A binder at this site has to cover greasy and aromatic side chains while accommodating the acidic groups scattered among them, which are costly to strip of water. The site is mostly helical and belongs to a Bacteroidota sensor of an ECF-type sigma factor.

Target sequence: MKKLLSILSIVFISTAIYAQSENDYLELARDVLKTEKKAAIAELMDLSETESTPFWEIYNEYQGKLYLVQNKRIAIIKDFADHFETLTDEKADQLWINAMAYAQEVLKLEKQYYKKFKKILPAGKAARFFQAENKIETMIDAQLALEIPLIETK

Starting minibinder, 64 residues: NWEEKKKKFFDEQKELLLEYKEADEEKKKEIYKEMISKAYNLADQAPSKGAAIYILTIPIIPLQ

In silico complex, binder last:
């Protein structure tokens, strides 16, 4: 019993070390990006002194929820990569349905937070925020598109 | 052997990102170019096309 538990612990630690490197990188990279996006948004927004505090409160809440939604995008990319050479029509359908569901979740989140931002900003500033956010997202999407090939068909 | 190469790659990417955090804008651009270069180098050694695709997205995915 004790020797078996010790062997299982050693095997588990070794496996966790390999998976931990990938997860450590992703956690750090997403944190660095979050900081860089916040700085860019701060520079691009023309917030008054009274607008700033409530804006950043709503912004931080929005980014926290977006982070969770974007986990699904990462999972879709991994699933596509994992099945690229063995892709069936069934898997291709699943991937595309999931991609559409992800896009729908992002849009829903944006609609919810556009309403929240308009409570403390003129509509023009609320729209400017999402325009800036979407510029960043579009640039990232374009870079990903360069690396992700089209689904191969028969 | 592939799992060891991936671990080394992710550890190196992490070290480059830690350096990135403290860098000025010119140095940040250089660090990111190196991260991309290392991704291409590892992708060339990938055991499958899927593995290569995933590695090439790594410097980009966390920007989400």
């Amino acid at each position: 019993m004790k020797k078996l538990l010790s062997i299982l612990s050693i095997v588990f630690i070794s496996t966790a070390i390999y998976a931990q490197s990938e997860n450590d990188y992703l956690e750090l990279a997403r944190d660095v990006l979050k900081t860089e996006k916040k700085a860019a948004i701060a520079e691009l927004m023309d917030l008054s002194e009274t607008e700033s505090t409530p804006f950043w409160e709503i912004y931080n809440e929005y980014q926290g929820k977006l982070y969770l939604v974007q986990n699904k995008r990462i999972a879709i990319i991994k699933d596509f990569a994992d099945h690229f050479e063995t892709l069936t029509d069934e898997k291709a359908d699943q991937l595309w349905i999931n991609a559409m569901a992800y896009a729908q979740e992002v849009l829903k989140l944006e609609k919810q937070y556009y309403k929240k931002f308009k409570k403390i900003l003129p509509a023009g500033k609320a729209a400017r925020f999402f325009q800036a956010e979407n510029k960043i997202e579009t640039m990232i999407d374009a870079q990903l598109a360069l690396e992700i090939p089209l689904i191969e068909t028969k | 052997n592939w799992e060891e190469k991936k671990k080394k790659f992710f550890d190196e990417q992490k070290e480059l990102l830690l350096e990135y955090k403290e860098a000025d804008e010119e140095k940040k651009k250089e660090i990111y170019k190196e991260m991309i270069s290392k991704a291409y180098n590892l992708a060339d050694q990938a055991p499958s096309k899927g593995a290569a695709i995933y590695i090439l997205t790594i410097p980009i995915i966390p920007l989400q």

All structures here are modelled, and the effects on binding are predicted from them rather than measured. Each trial makes its replacements in the binder that is the running best, initially the starting design.

## Trial 1: Position 56

Problem. What follows from changing Leu56 to Tyr in the binder's third helix?

Solution. The prediction comes out about level, and Leu56 stays. Both side chains lie against target Glu147, so the aromatic ring and its hydroxyl find no new partner.

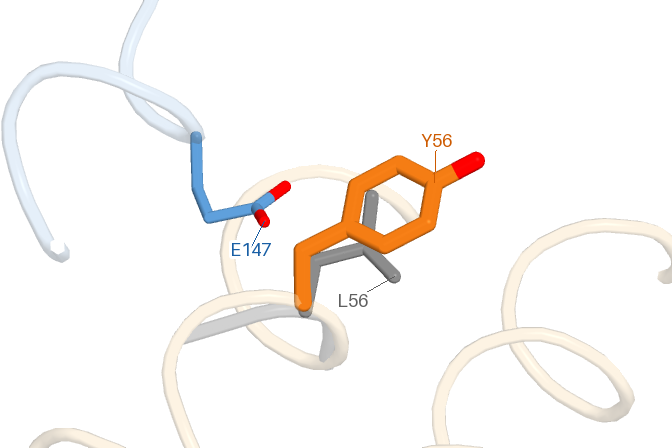
Leu56 to Tyr beside Glu147, with the old side chain gray, the new one orange and the target residue blue. These views use one predicted model apiece and draw its polar contacts as dashes; the text counts only contacts that most of the models share.

## Trial 2: Position 10

Problem. How does Phe10 to Lys, in the first helix, fare?

Solution. It falls far behind in the prediction, so Phe10 is kept. The ring rests against target Ser21, Glu22 and Tyr25, whereas the lysine variant cannot be placed reliably. A flexible, charged chain is probably a poor substitute for that flat surface, even with a glutamate nearby.

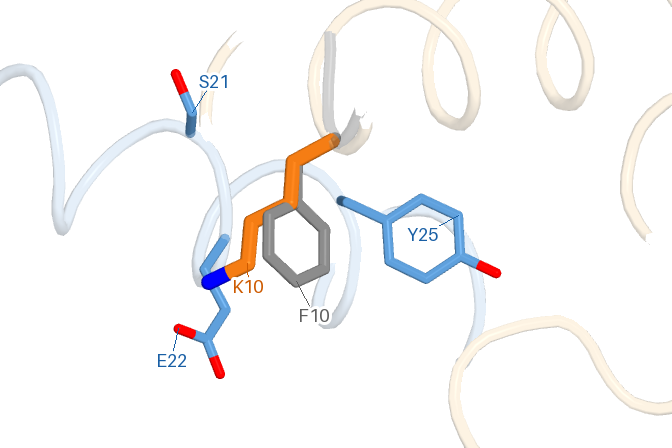
Phe10 to Lys, overlaid on the earlier pose, with target Ser21, Glu22 and Tyr25.

## Trial 3: Positions 20, 21, 28 and 56

Problem. Across the three helices, combine Tyr20 to Phe, Lys21 to Val, Lys28 to Asn and Leu56 to His. What is the net effect?

Solution. The variant roughly ties with the running best and is set aside. Val21 still meets target Val32, and His56 target Glu147. Phe20 loses the tyrosine's steady contact with target Val32 and Glu36, and Asn28 gives up the salt bridge to that glutamate. Those interactions may be dispensable, though the replacements could offset one another.

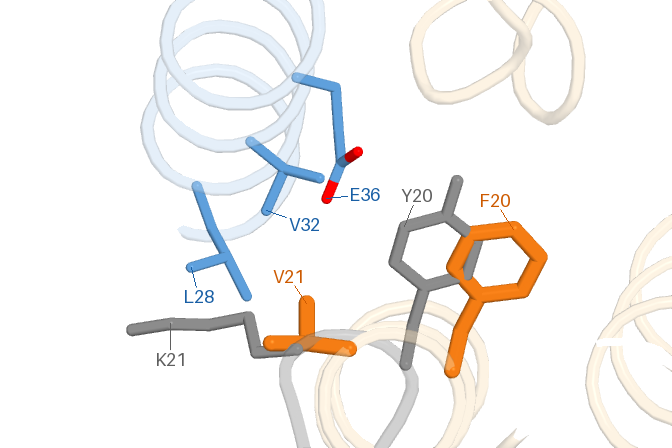
Tyr20 to Phe and Lys21 to Val, with target Leu28, Val32 and Glu36.

## Trial 4: Position 14

Problem. Where does Lys14 to Phe, in the first helix, leave the design?

Solution. It comes out ahead in the prediction, and Phe14 joins the running best. The lysine only grazes target Asp24, Tyr25 and Leu28, while the ring settles against Asp24 and Leu28. Covering this patch seems to be worth more than a loosely placed positive charge near the aspartate.

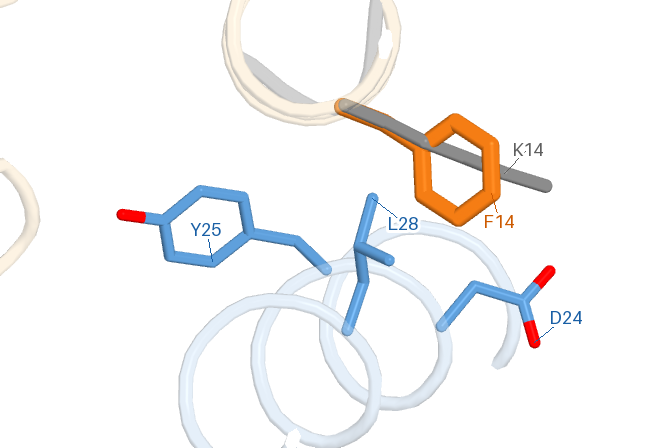
Lys14 to Phe, with target Asp24, Tyr25 and Leu28.

## Trial 5: Positions 3, 7, 11 and 63

Problem. The first helix takes Glu3 to Lys, Lys7 to Ala and Asp11 to Leu, and the tail takes Leu63 to Tyr. What results?

Solution. The set lands behind in the prediction and is dropped. Lys3 gains firmer contact with target Tyr18, but the short Ala7 no longer reaches target Ile17, and Leu11 touches target Ser21 without the aspartate's hydrogen bond. Position 63 remains only lightly engaged. Either loss could contribute, but neither is tested alone.

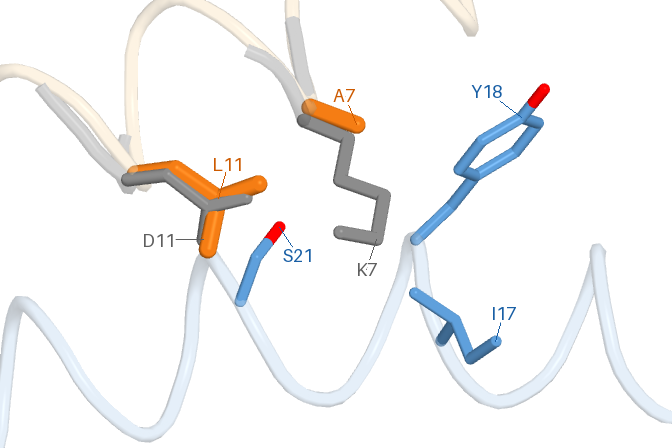
Lys7 to Ala and Asp11 to Leu, with target Ile17, Tyr18 and Ser21.

## Trial 6: Position 59

Problem. What does Pro59 to Gly do at the end of the third helix?

Solution. The prediction puts it ahead, and Gly59 is carried forward. Proline merely brushes target Tyr25, whereas glycine hydrogen-bonds to it through the backbone. Nearby, binder Ile53, Tyr54 and Thr57 gain target Phe80, Ala81 and Glu147, respectively, while Ile58 and Ile60 give up some packing. Removing the proline ring frees the backbone, which plausibly lets this stretch reseat.

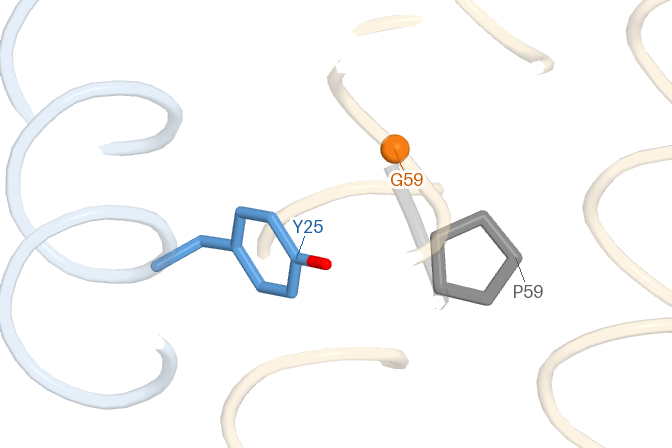
Pro59 to Gly at target Tyr25, with the old binder overlaid on the new pose.

## Trial 7: Positions 10, 13, 18 and 58

Problem. Take Phe10 to Tyr, Gln13 to Trp and Leu18 to Asp in the first helix, with Ile58 to Lys in the third. How do they compare with the running best?

Solution. They come out far behind, with no dependable modelled complex, and none is kept. In the running best, Phe10 and Gln13 both meet target Tyr25, Leu18 covers target Leu28, and Ile58 lies against target Ile74 and Ile77. Charges on those greasy patches could be responsible, as could crowding around the target tyrosine.

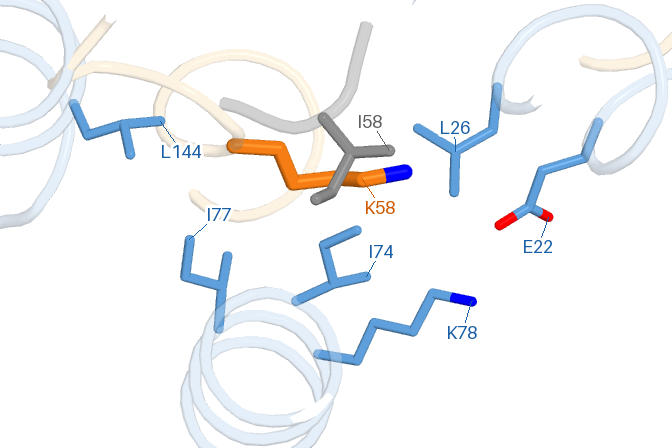
Ile58 to Lys, overlaid on the earlier pose, with target Leu26, Ile74, Ile77 and Lys78.

## Trial 8: Position 28

Problem. Does Lys28 to Arg, in the second helix, move the prediction?

Solution. The two finish about even, so Lys28 remains. Either positive side chain forms a salt bridge with target Glu36. Elsewhere, binder Thr57 loses contact with target Leu144 at no evident cost.

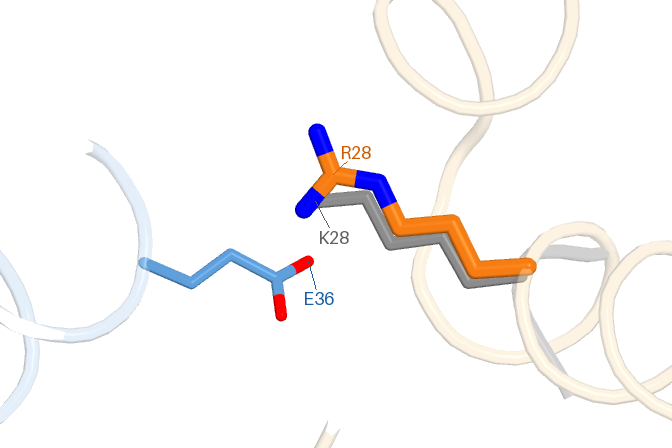
Lys28 to Arg, with target Glu36.

## Trial 9: Position 63

Problem. What comes of Leu63 to Ile in the tail?

Solution. The prediction hardly shifts, and Leu63 is retained. Leucine touches target Leu33, and isoleucine reaches target Val32 as well. Both isomers appear to suit this nonpolar patch.

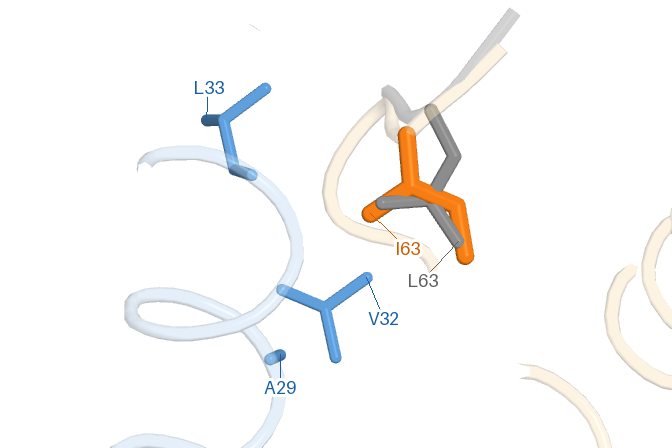
Leu63 to Ile, with target Ala29, Val32 and Leu33.

## Trial 10: Positions 3, 53, 54 and 61

Problem. Combine Glu3 to Tyr in the first helix, Ile53 to Met and Tyr54 to His in the third, and Ile61 to Pro in the tail. Where does this variant stand?

Solution. It moves ahead in the prediction and becomes the running best. Tyr3 keeps contact with target Tyr18. The longer Met53 adds target Ala81 to the Phe80, Phe84 and Pro149 that isoleucine covers. His54 preserves the hydrogen bond to target Glu22 but releases target Lys78 and Ala81. Pro61 rests on target Tyr25, giving up a backbone hydrogen bond to it and contact with target Ala29 and Leu33. Binder Gly50 also gains a backbone hydrogen bond to target Glu85. The third helix may fit better, but no single replacement can take the credit.

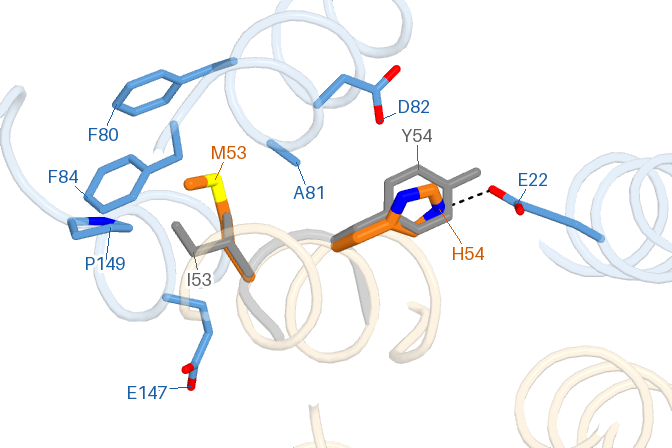
Ile53 to Met and Tyr54 to His, with target Glu22, Phe80, Ala81, Phe84 and Pro149.

## Trial 11: Position 53

Problem. How does the design respond to Met53 to Val in the third helix?

Solution. It holds about level in the prediction, and Met53 stays. Valine retains target Ala81 and Pro149 but falls short of target Phe80 and Phe84, suggesting that reaching those rings from here is optional.

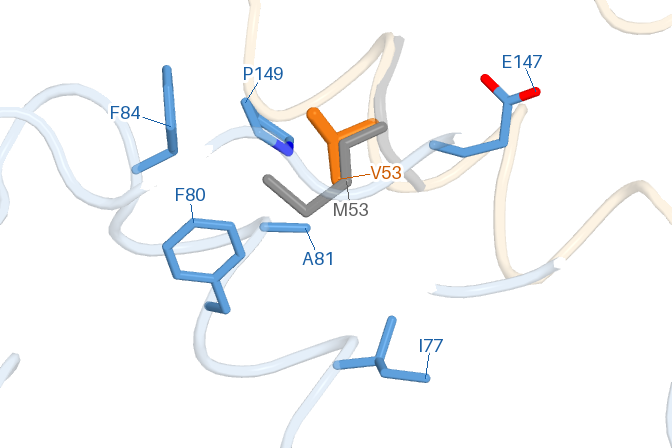
Met53 to Val, with target Phe80, Ala81, Phe84 and Pro149.

## Trial 12: Positions 4, 7, 14 and 53

Problem. What happens with Glu4 to Leu, Lys7 to Val and Phe14 to Met in the first helix, plus Met53 to Leu in the third?

Solution. This variant comes out behind and is discarded. Position 4 loses its hold on target Tyr18, and Val7 loses target Ile17, though it gains a backbone hydrogen bond to target Ser21. Met14 and Leu53 keep their predecessors' partners. Elsewhere, the Lys49 salt bridge to target Glu152 and the Gly50 bond to target Glu85 disappear, so the cost could arise in either helix.

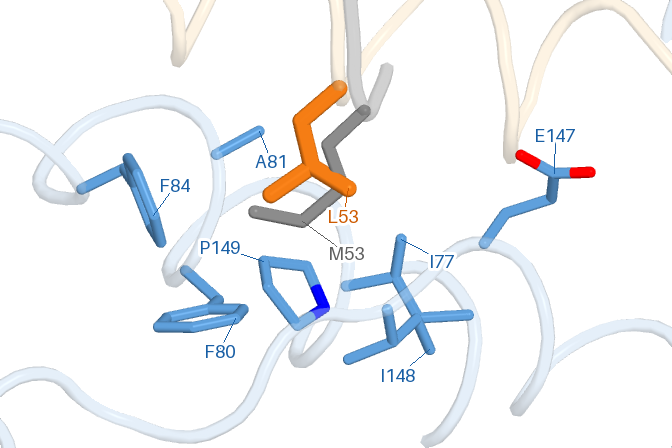
Met53 to Leu, with target Phe80, Ala81, Phe84 and Pro149.

## Trial 13: Position 21

Problem. What is the effect of Lys21 to Leu, late in the first helix?

Solution. Neither design pulls ahead, and Lys21 is kept. Both residues contact target Val32, and lysine's hydrocarbon stem probably already supplies what leucine offers.

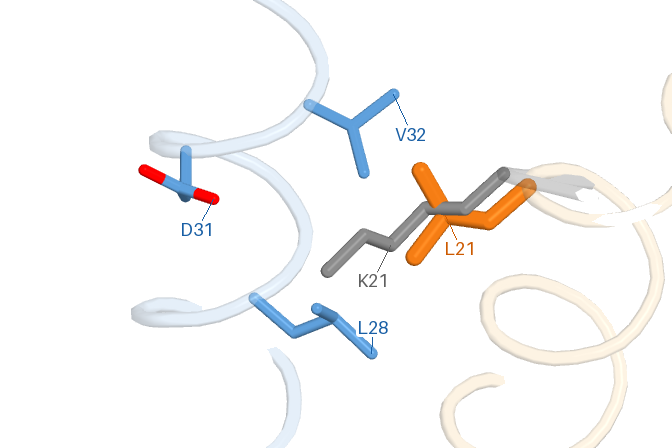
Lys21 to Leu, with target Leu28, Asp31 and Val32.

## Trial 14: Position 20

Problem. How does Tyr20 to Glu, in the first helix, turn out?

Solution. The prediction leaves it far behind, and Tyr20 stays. Tyrosine covers target Val32 and Glu36 and hydrogen-bonds to the latter, while the variant has no trustworthy placement. Glutamate likely both uncovers the valine and repels the target's acid.

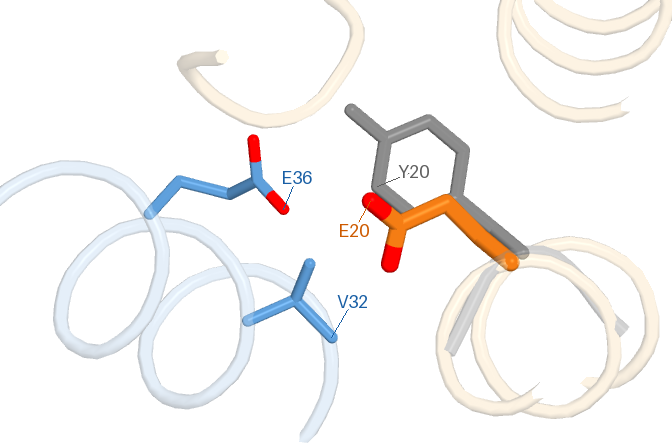
Tyr20 to Glu, overlaid on the earlier pose, with target Val32 and Glu36.

## Trial 15: Position 20 again

Problem. What about Tyr20 to Phe on its own?

Solution. This comes out about even, leaving Tyr20 in place. Phenylalanine lacks the hydrogen bond but here still lies against target Val32 and Glu36. The hydroxyl therefore seems expendable. Since trial 3 tolerates even a disengaged ring, charge may be the larger part of glutamate's penalty.

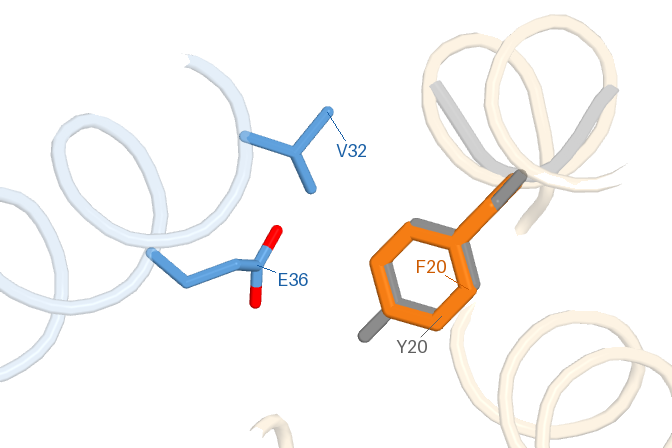
Tyr20 to Phe, with target Val32 and Glu36.

## Trial 16: Positions 17, 35, 58 and 60

Problem. Put Leu17 to Trp, Met35 to Tyr and Ile58 to Val in successive helices, and Ile60 to Phe in the tail. What is predicted?

Solution. The design drops far behind, with no credible bound arrangement, and the running best stands. Leu17 normally nestles among target Tyr25, Leu28, Ala29 and Val32, and Ile58 against target Leu26, Ile77 and Lys78. Met35 and Ile60 both skim target Tyr25. Three bulky rings may overcrowd that region while valine underfills its own, but the effects cannot be separated.

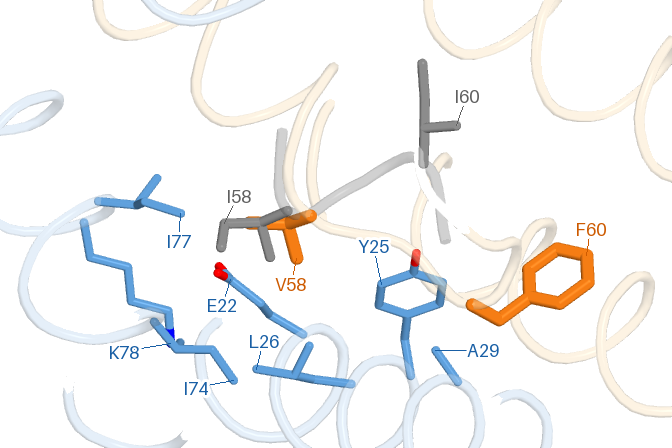
Ile58 to Val and Ile60 to Phe, overlaid on the earlier pose, with target Tyr25, Leu26, Ile77 and Lys78.

## What the predictions favor

The best design in the series is that of trial 10, far ahead of the start in the prediction. It carries Glu3 to Tyr, Lys14 to Phe, Ile53 to Met, Tyr54 to His, Pro59 to Gly and Ile61 to Pro.

Final sequence: NWYEKKKKFFDEQFELLLEYKEADEEKKKEIYKEMISKAYNLADQAPSKGAAMHILTIGIPPLQ

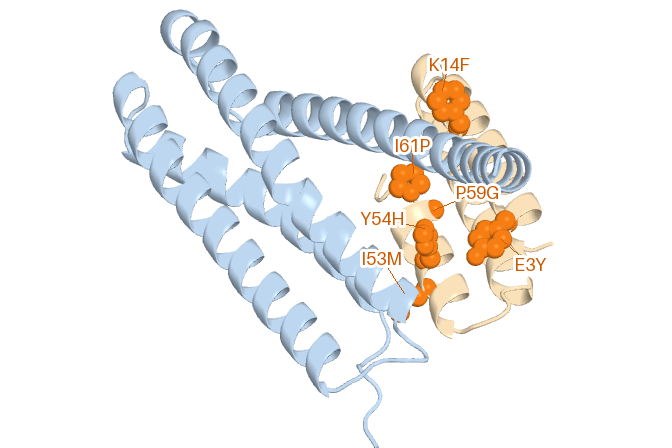
The final complex, with the target pale blue, the binder pale orange and side chains that differ from the start as orange spheres.

The predictions favor a nonpolar face on the binder's first helix, with Phe10, Phe14 and Leu17 gathered around target Tyr25 and Leu28. Glycine at 59 offers its backbone to the same tyrosine, while Ile58 covers the patch at target Leu26 and Ile77. Among the retained replacements, only Phe14 and Gly59 show a benefit in isolation.

Around that core, binder position 20 suits an uncharged aromatic ring, and position 53 accepts nonpolar methionine or valine. The best model also keeps polar partners, pairing Asp11 with target Ser21, His54 with target Glu22 and Lys49 with target Glu152. Binder positions 21, 28, 56 and 63 tolerate the single replacements tried without gaining from them.

For predicted binding, the clearest things to avoid are lysine at 10 and glutamate at 20. With less certainty, the combined trials argue against charges at 18 and 58, several added bulky rings around target Tyr25, and stripping the polar side chains from positions 4, 7 and 11.